How does a binder cover a surface where oily side chains lie among charged ones? The site on the PhoU homolog of Aquifex aeolicus, a phosphate-specific transport system accessory protein, is built from helices that display methionine, leucine and phenylalanine alongside arginine, histidine and glutamate.

The target sequence: MKLFKELEETKEQVIKMAKLVQEAIDKATEALNKQNVELAEEVIKGDDTIDLLEVDIERRCIRMIALYQPEAGDLRMIMGIYKIVSDLERMGDEAENIAERAILLAEEPPLKPYVNINFMSEIVKEMVNDSVISFIQQDTLLAKKVIEKDDTVDELYHQLERELMTYVLEDPRNIKRAMHLSFVARHYERIADHAENVAEAAIYLSEGEIVKHQHIKEKGE

The starting design, a helical minibinder of 83 residues: HDYSGSLLGAIFMEFMNELPKADSRAQLERFLTFARSLKDVLQEVMDDESGEFYEEAGLSEDEVQDIYDRVDEKEKIIEELLQ

Co-folded model of the target and the binder:
Amino acid sequence: MKLFKELEETKEQVIKMAKLVQEAIDKATEALNKQNVELAEEVIKGDDTIDLLEVDIERRCIRMIALYQPEAGDLRMIMGIYKIVSDLERMGDEAENIAERAILLAEEPPLKPYVNINFMSEIVKEMVNDSVISFIQQDTLLAKKVIEKDDTVDELYHQLERELMTYVLEDPRNIKRAMHLSFVARHYERIADHAENVAEAAIYLSEGEIVKHQHIKEKGE
Amino acid sequence: HDYSGSLLGAIFMEFMNELPKADSRAQLERFLTFARSLKDVLQEVMDDESGEFYEEAGLSEDEVQDIYDRVDEKEKIIEELLQ
């Protein structure tokens, strides 16, 4: 009974951490679109809150193992939480990096409308939310949908890079802004990769087996 | 080397492949702008103390330095031709 309550409280903190990550992504994307340096700086400073929550969740996991010696099912959940909070913290780092690039891009007018980048932002926010919910609720159908969305983010990233090459070929003075936009898109793609890792952890937890990208990549070969 | 596996590398390869085809002053001036713009980004990658720009560019430190040196050499040749 005490273990169940502490585990439920820890799951609530993981969901809170995921919401903070989504807020950081949203603010970084807004800073990019509006060329708002002050908002970008706020995102960069806010990463400490996500780091502190990671440490708190890790401490809760260790405490539960030490005090209750949980059986295999609860132990797998606690170890899964310990693993996925690392992915969540790294998503926060990537949002900080987007904000840093937004500051650089604010020095010049936008090279192009950021339609692909804004689509990537919306998709990765959904992936962050859905990956954590899929893990907490052991919903493997939702986890598989997150993994499928990663392919869409990858396609948008490569489509953007092809488009950026055409801007460079039209006017080589576009190289700097094109490269910084490519860097921004890379960070969204990395957030999607981390959300995929969380969704894979949800599948592993639910099936009691190590399930990696192998099954999905084999079908795509 | 073939650097076309990354956007920055592909831009460099385009510069190197197309520069020898330039046969007018206007084309050489365009390639001078290209070289200078490319060096500016490469310098930003090398100046980033965190090392994150190398990972974003998909290029190692040695690869970025090689590209920079080769573009710098071509920039100097273009400048001499435009005198």

All structures and binding outcomes here come from computation, with nothing measured. Each variant is built on and compared with the working design, the best so far. Edits are always in the binder, and residues numbered above 83 belong to the target.

## Positions 7, 30 and 55

What does L7F/R30Y/E55K do to the starting design?

Predicted binding is improved, and this becomes the working design. Phe7 keeps leucine's contacts with target Glu161, Leu164, Met165 and Met179 and also reaches Ala178 and Ser182. Tyr30 retains arginine's hydrogen bond to the Leu169 backbone but not to Glu170, while Lys55 only grazes the target. Fuller packing at position 7 is a plausible cause, though no edit is isolated.

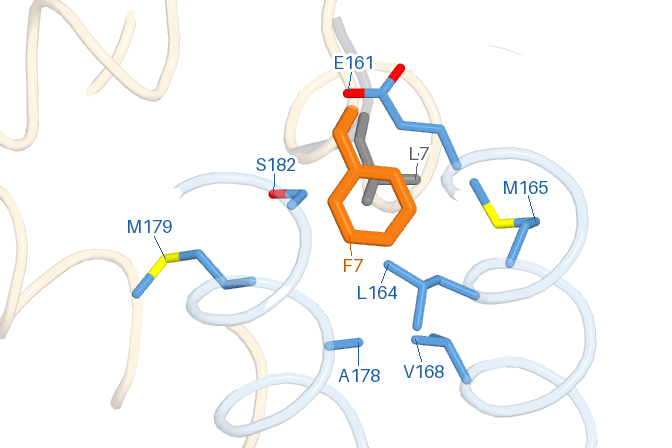
L7F, old side chain in gray and new in orange, with target residues including Leu164, Met179 and Ser182 in blue. Only one of the repeated predictions is pictured each time, with dashes for its possible hydrogen bonds; the text goes by what most predictions agree on, which may be fewer bonds.

## Positions 7, 34 and 41

How does F7M/F34W/V41F fare?

Predicted binding is essentially unchanged, so the edits are dropped. Met7 loses target Met165, Ala178 and Ser182, and Trp34 loses Ile175. Phe41, in the second helix, extends to His180 and Phe183, perhaps offsetting those losses.

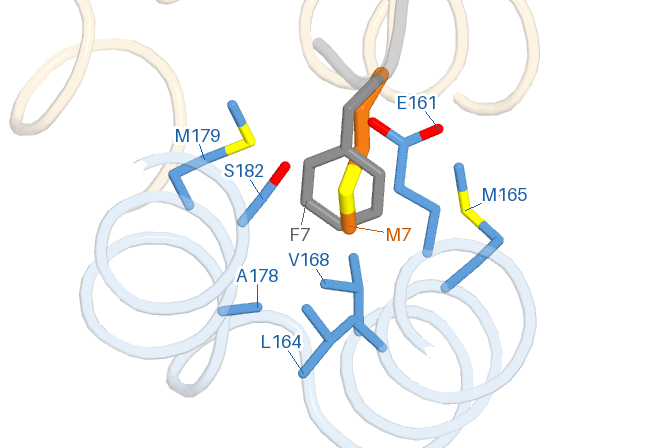
F7M among target Glu161, Leu164, Met165 and Met179.

## Positions 7 and 56

What follows from F7G/E56Y?

The modelled interaction gets much weaker. Lacking a side chain, Gly7 gives up the ring's packing. In the third helix, Tyr56 trades glutamate's salt bridge to target Arg101 and hydrogen bonds to Arg186 and His187 for a hydrogen bond to Asn97. Either edit could be costly.

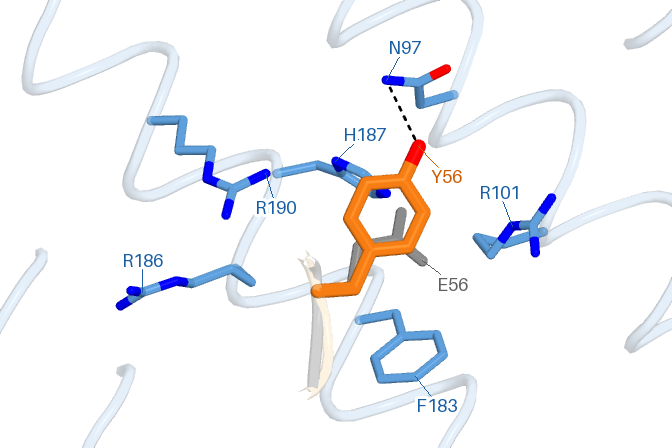
E56Y near target Asn97, Arg101, Phe183 and His187.

## Positions 8, 10 and 53

Where does L8W/A10M/F53H land?

It comes out behind in the prediction. Trp8 spreads from target Met179 to Ile175, Ala178 and Ser182, while Phe7 loses Ala178, Met179 and Ser182, suggesting that the neighboring rings compete for room. His53 hydrogen-bonds to Arg101 but loses phenylalanine's contact with His180. Met10, like alanine, hardly reaches Met165.

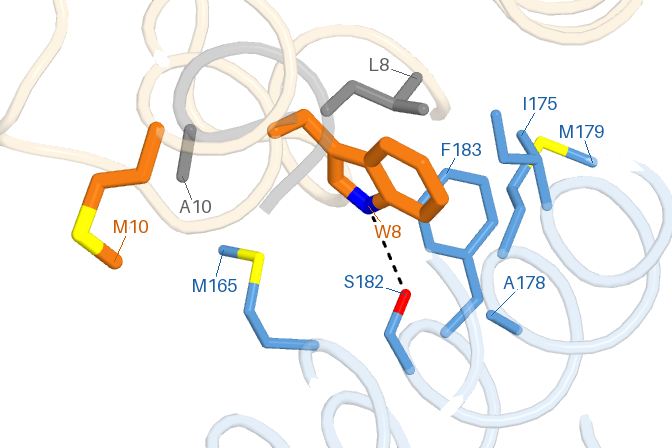
L8W and A10M with target Met165, Ile175, Met179 and Ser182.

## Positions 44 and 56

What happens when E44N/E56W replaces two glutamates?

The variant is predicted to bind far worse. Asn44 loses the hydrogen bond to target His180. Trp56 lies against Glu94, Arg186, His187 and Arg190 but gives up Phe183 and the Arg101 salt bridge, and binder Glu52 loses its bridge to Arg190. The large ring seems a poor exchange for these polar links.

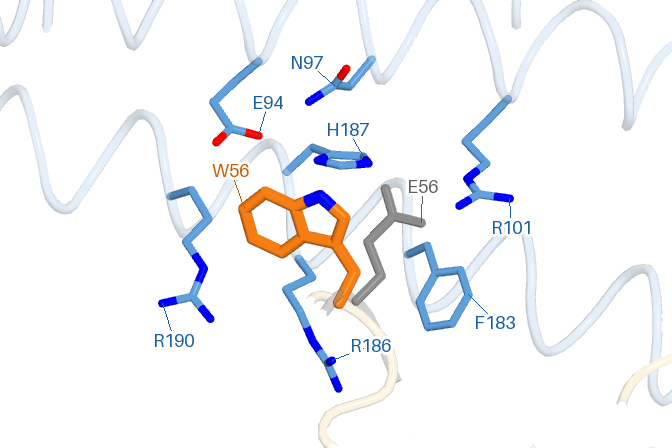
E56W with target Glu94, Arg101, His187 and Arg190.

## Positions 7, 52 and 57

How does the interface respond to F7H/E52D/A57M?

Predicted binding is sharply reduced. His7 hydrogen-bonds to target Glu161 but loses Met165 and puts a polar ring in largely oily surroundings. Asp52 leaves Arg190 and sits near the like-charged Glu100. Met57 touches Phe183 as alanine did, while binder Phe53 loses that contact. Each could contribute.

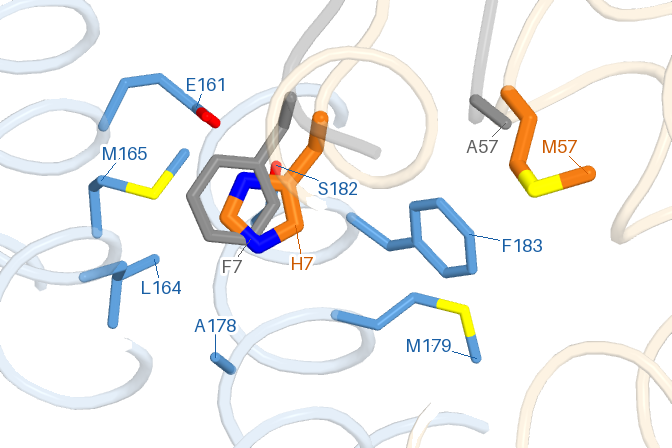
F7H and A57M with target Glu161, Met165, Met179 and Phe183.

## Positions 10 and 14

What comes of adding rings to the first helix with A10H/E14W?

The prediction stays about level, and the working design stands. His10 now rests on target Met165, and Trp14 adds Met165 to glutamate's contact with Leu169. Phe7 loses Met165, however, so packing may simply be redistributed.

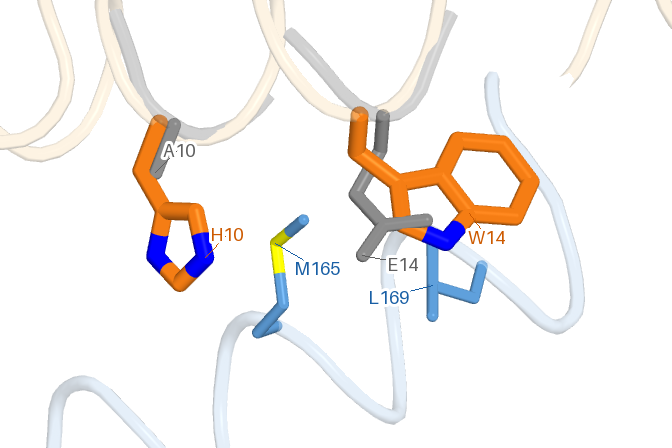
E14W and A10H beside target Met165 and Leu169.

## Positions 45, 52 and 56

What is the effect of V45L/E52F/E56H?

The modelled interaction is about as strong as before, and nothing is adopted. Both glutamates' salt bridges vanish, but Phe52 lies against target Asn97 and Arg101, and His56 hydrogen-bonds to Arg190 while keeping Phe183 and His187. Leu45 makes no lasting contact. These salt bridges appear replaceable.

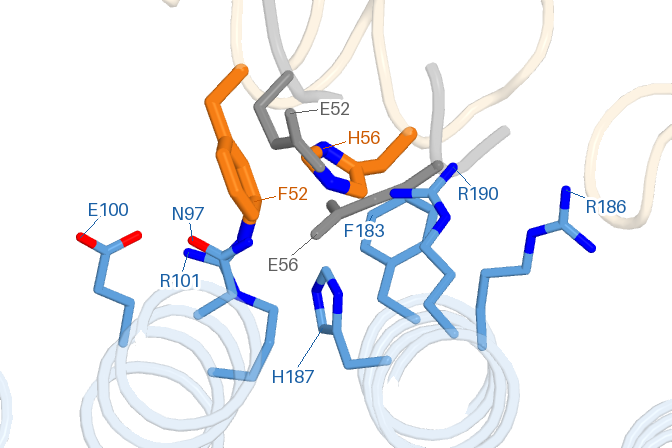
E56H and E52F with target Asn97, Arg101, His187 and Arg190.

## Positions 37 and 53

How does S37I/F53Y compare?

It is predicted to bind worse. Ile37 presses on target Pro172, Arg173 and Ile175, which serine only brushed, while binder Thr33 loses Arg173. Tyr53 keeps Arg101 and His180 but loses Phe183. Crowding by the branched isoleucine or the lost aromatic contact could be responsible.

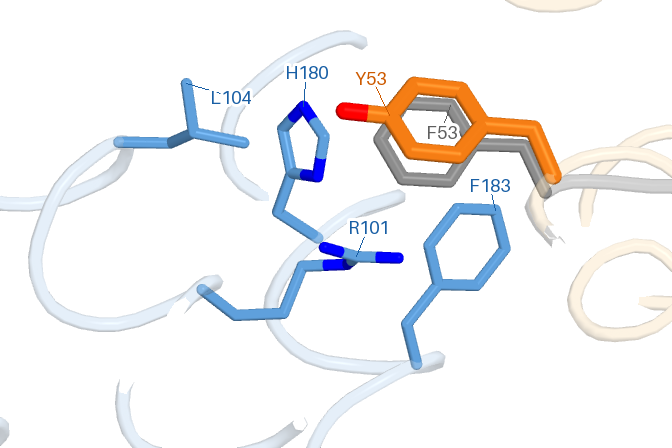
F53Y with target Arg101, Leu104, His180 and Phe183.

## Positions 30 and 37

What do the smaller side chains of Y30L/S37A bring?

This variant falls far behind in the prediction. Leu30 still touches target Pro172 but cannot supply tyrosine's hydrogen bond to the Leu169 backbone. Ala37 settles against Pro172, and binder Ile11 loses Ile175. A ring and two hydroxyls go together, yet the contact changes alone hardly explain so large a drop.

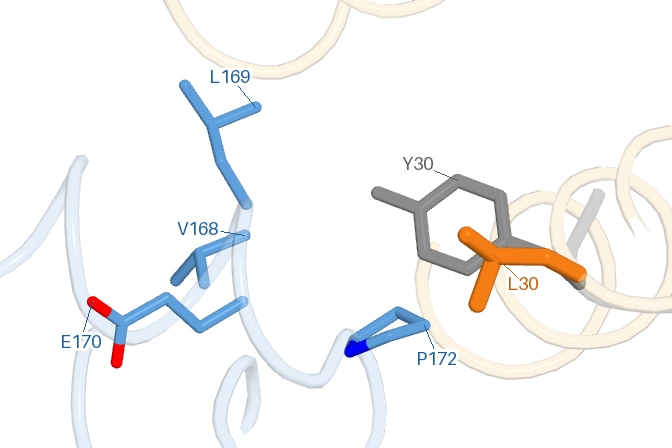
Y30L beside target Leu169, Glu170 and Pro172.

## Another pairing at 30 and 37

And what of Y30F/S37D?

Predicted binding is again greatly reduced. Phe30 lies on target Leu169 and Pro172 without the backbone hydrogen bond. Asp37 meets Pro172 and Arg173 but forms no salt bridge, so its charge may be partly buried without compensation. Binder Glu52 also loses its bridge to Arg190.

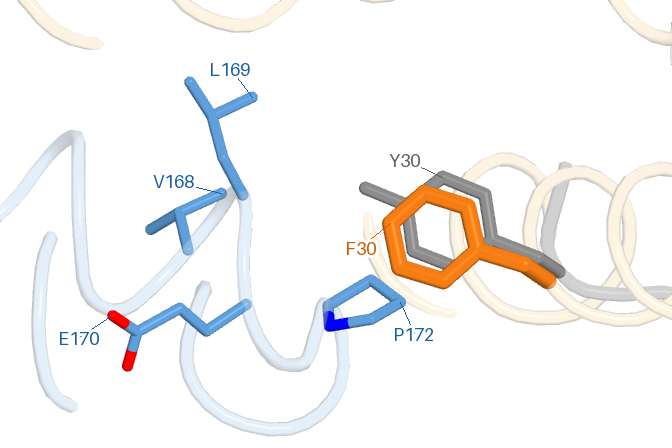
Y30F beside target Val168, Leu169 and Pro172.

## Positions 14, 41 and 61

Where does E14Y/V41A/E61K leave the design?

It comes out slightly ahead in the prediction and becomes the working design. Tyr14 touches target Leu169, as glutamate did. Ala41 keeps Met179 but releases Ile175 and Lys176, which binder Leu38 and Glu44 take up, respectively. The small alanine may let the second helix settle differently. Position 61 has no stable contact before or after.

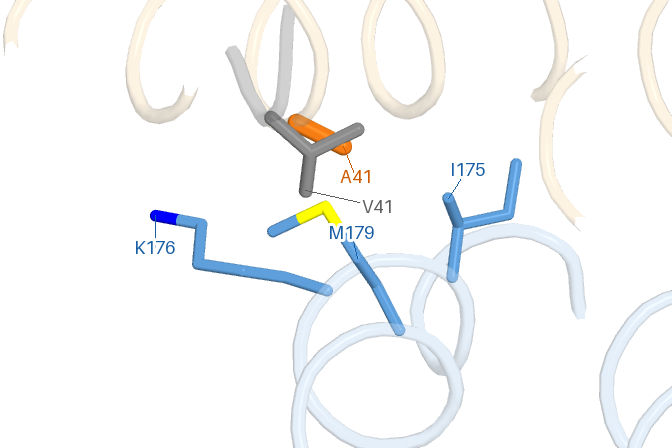
V41A with target Ile175, Lys176 and Met179.

## Positions 11 and 30

What difference does I11L/Y30F make?

Predicted binding hardly moves, so neither edit is kept. Leu11 covers target Met165, Val168 and Ile175 just as isoleucine does. Phe30 exchanges the Leu169 hydrogen bond for packing. That bond therefore looks dispensable, which points to Asp37 as the likelier problem in Y30F/S37D.

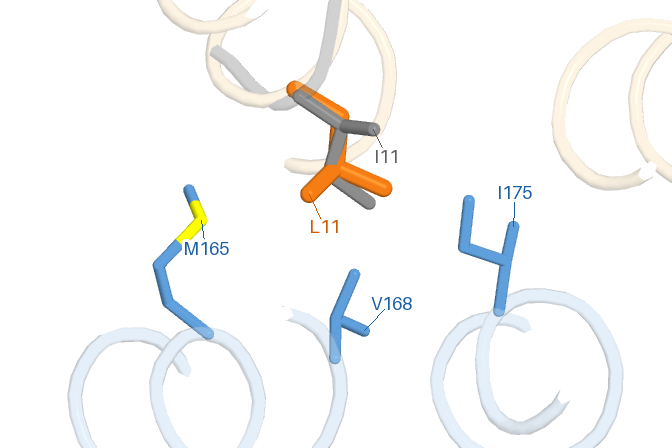
I11L against target Met165, Val168 and Ile175.

## Positions 14 and 56

How does Y14W/E56L perform?

The modelled interaction gets slightly stronger, and both edits enter the working design. Trp14 stays on target Leu169. Leu56 gives up the Arg101 salt bridge and His187 hydrogen bond but lies against Phe183, Arg186 and His187. Leucine may suit these rings and arginine's hydrocarbon stem, although Trp14 could share the credit.

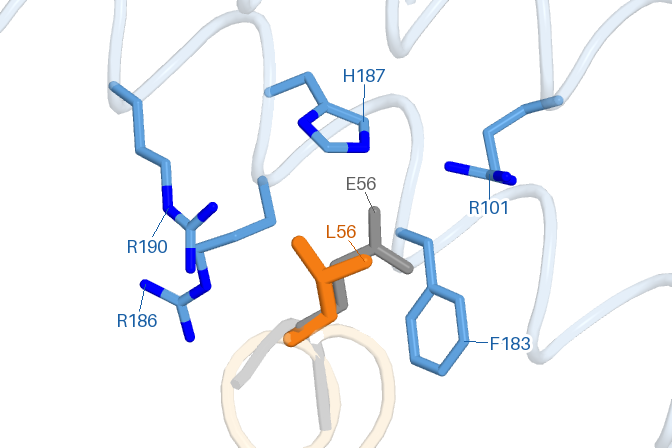
E56L with target Arg101, Phe183, Arg186 and His187.

## Positions 53 and 56

What does F53E/L56V do in the third helix?

It is predicted to bind about equally well and is set aside. Glu53 replaces ring contacts with target Arg101, His180 and Phe183 by a salt bridge to Arg101, and the shorter Val56 loses His187. Binder Asp40 gains a bridge to Lys176 as Glu52 loses its own. New charge pairing may balance the losses.

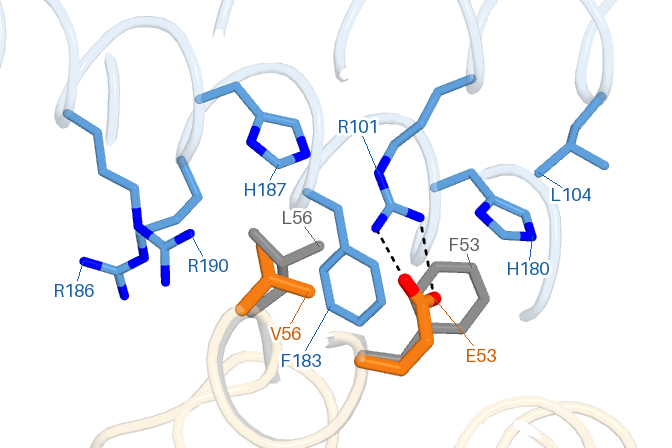
L56V and F53E with target Arg101, Phe183, Arg186 and His187.

## Positions 14, 53 and 65

What results from W14F/F53Y/Q65K?

Predicted binding is effectively unchanged, and the working design stays. Phe14 holds target Leu169 with a smaller ring. Tyr53 adds a hydrogen bond to Arg101 and this time keeps Phe183, while binder Phe34 loses Leu169 and Glu44 loses Lys176. Position 65, in the fourth helix, makes no persistent contact.

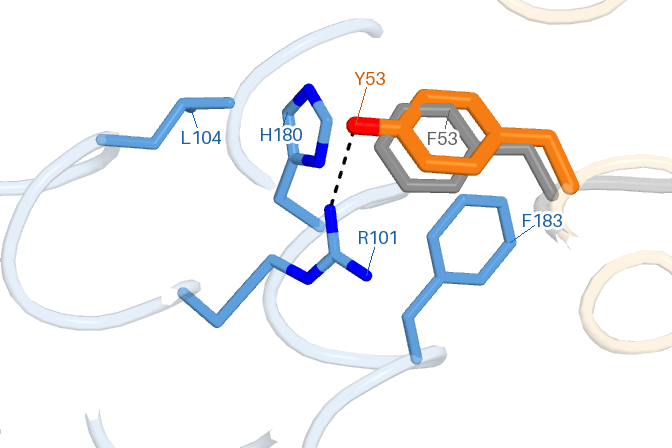
F53Y near target Arg101, His180 and Phe183.

## Positions 14, 27 and 53

How does the related W14F/Q27K/F53Y turn out?

It too finishes about level in the prediction and is not retained. Phe14 and Tyr53 repeat their contacts, and Lys27, like the glutamine it replaces, has no steady partner on the target. Which of these two positions carries the lysine seems to matter little.

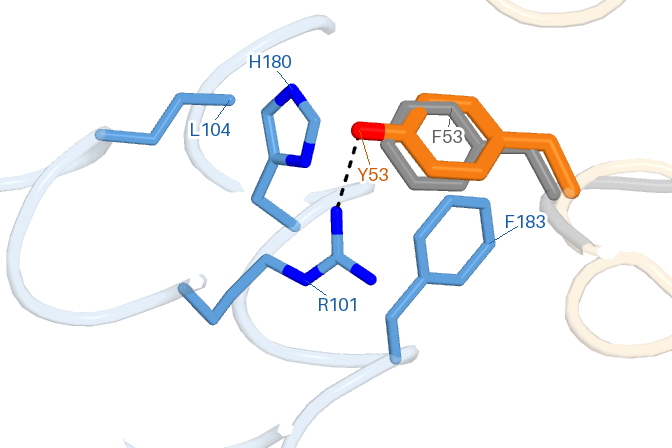
F53Y alongside target Arg101, Leu104, His180 and Phe183.

## The resulting design

The best design overall carries L7F/E14W/R30Y/V41A/E55K/E56L/E61K. It is predicted to bind far better than the start, and its interface is modelled with confidence.

Its sequence: HDYSGSFLGAIFMWFMNELPKADSRAQLEYFLTFARSLKDALQEVMDDESGEFYKLAGLSKDEVQDIYDRVDEKEKIIEELLQ

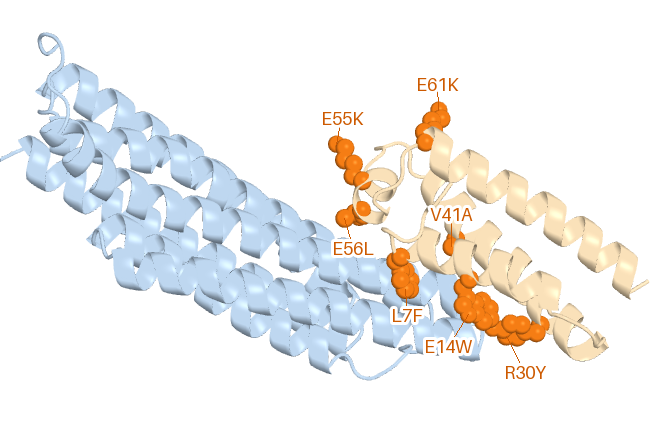
The final complex, with the target pale blue, the binder pale orange and side chains that differ from the start as orange spheres.

So what does this target want from a binder? The predictions favor broad hydrophobic packing with a few polar links, though edits came in groups and each position's role is inferred. In the first helix, they favor Phe7 against target Leu164, Met165 and Met179, leucine at 8, isoleucine or leucine at 11, and an aromatic ring at 14 over Leu169.

In the second helix, they favor rings at 30 and 34 around target Pro172, Ser37 hydrogen-bonding to that proline's backbone, and Glu44 reaching His180. Alanine suffices at 41. In the third, Phe53 and a moderately sized residue such as Leu56 cover target Phe183, while Glu52 pairs with Arg190, although this helix accepts several trades between packing and charge.

The choices to avoid, judging by variants with reduced predicted binding, are glycine or histidine at 7, tryptophan at 8 beside Phe7, and tyrosine or tryptophan at 56. Leu30, Asn44, Asp52 and His53 are also suspect, and every variant that replaces Ser37 comes out behind in the prediction.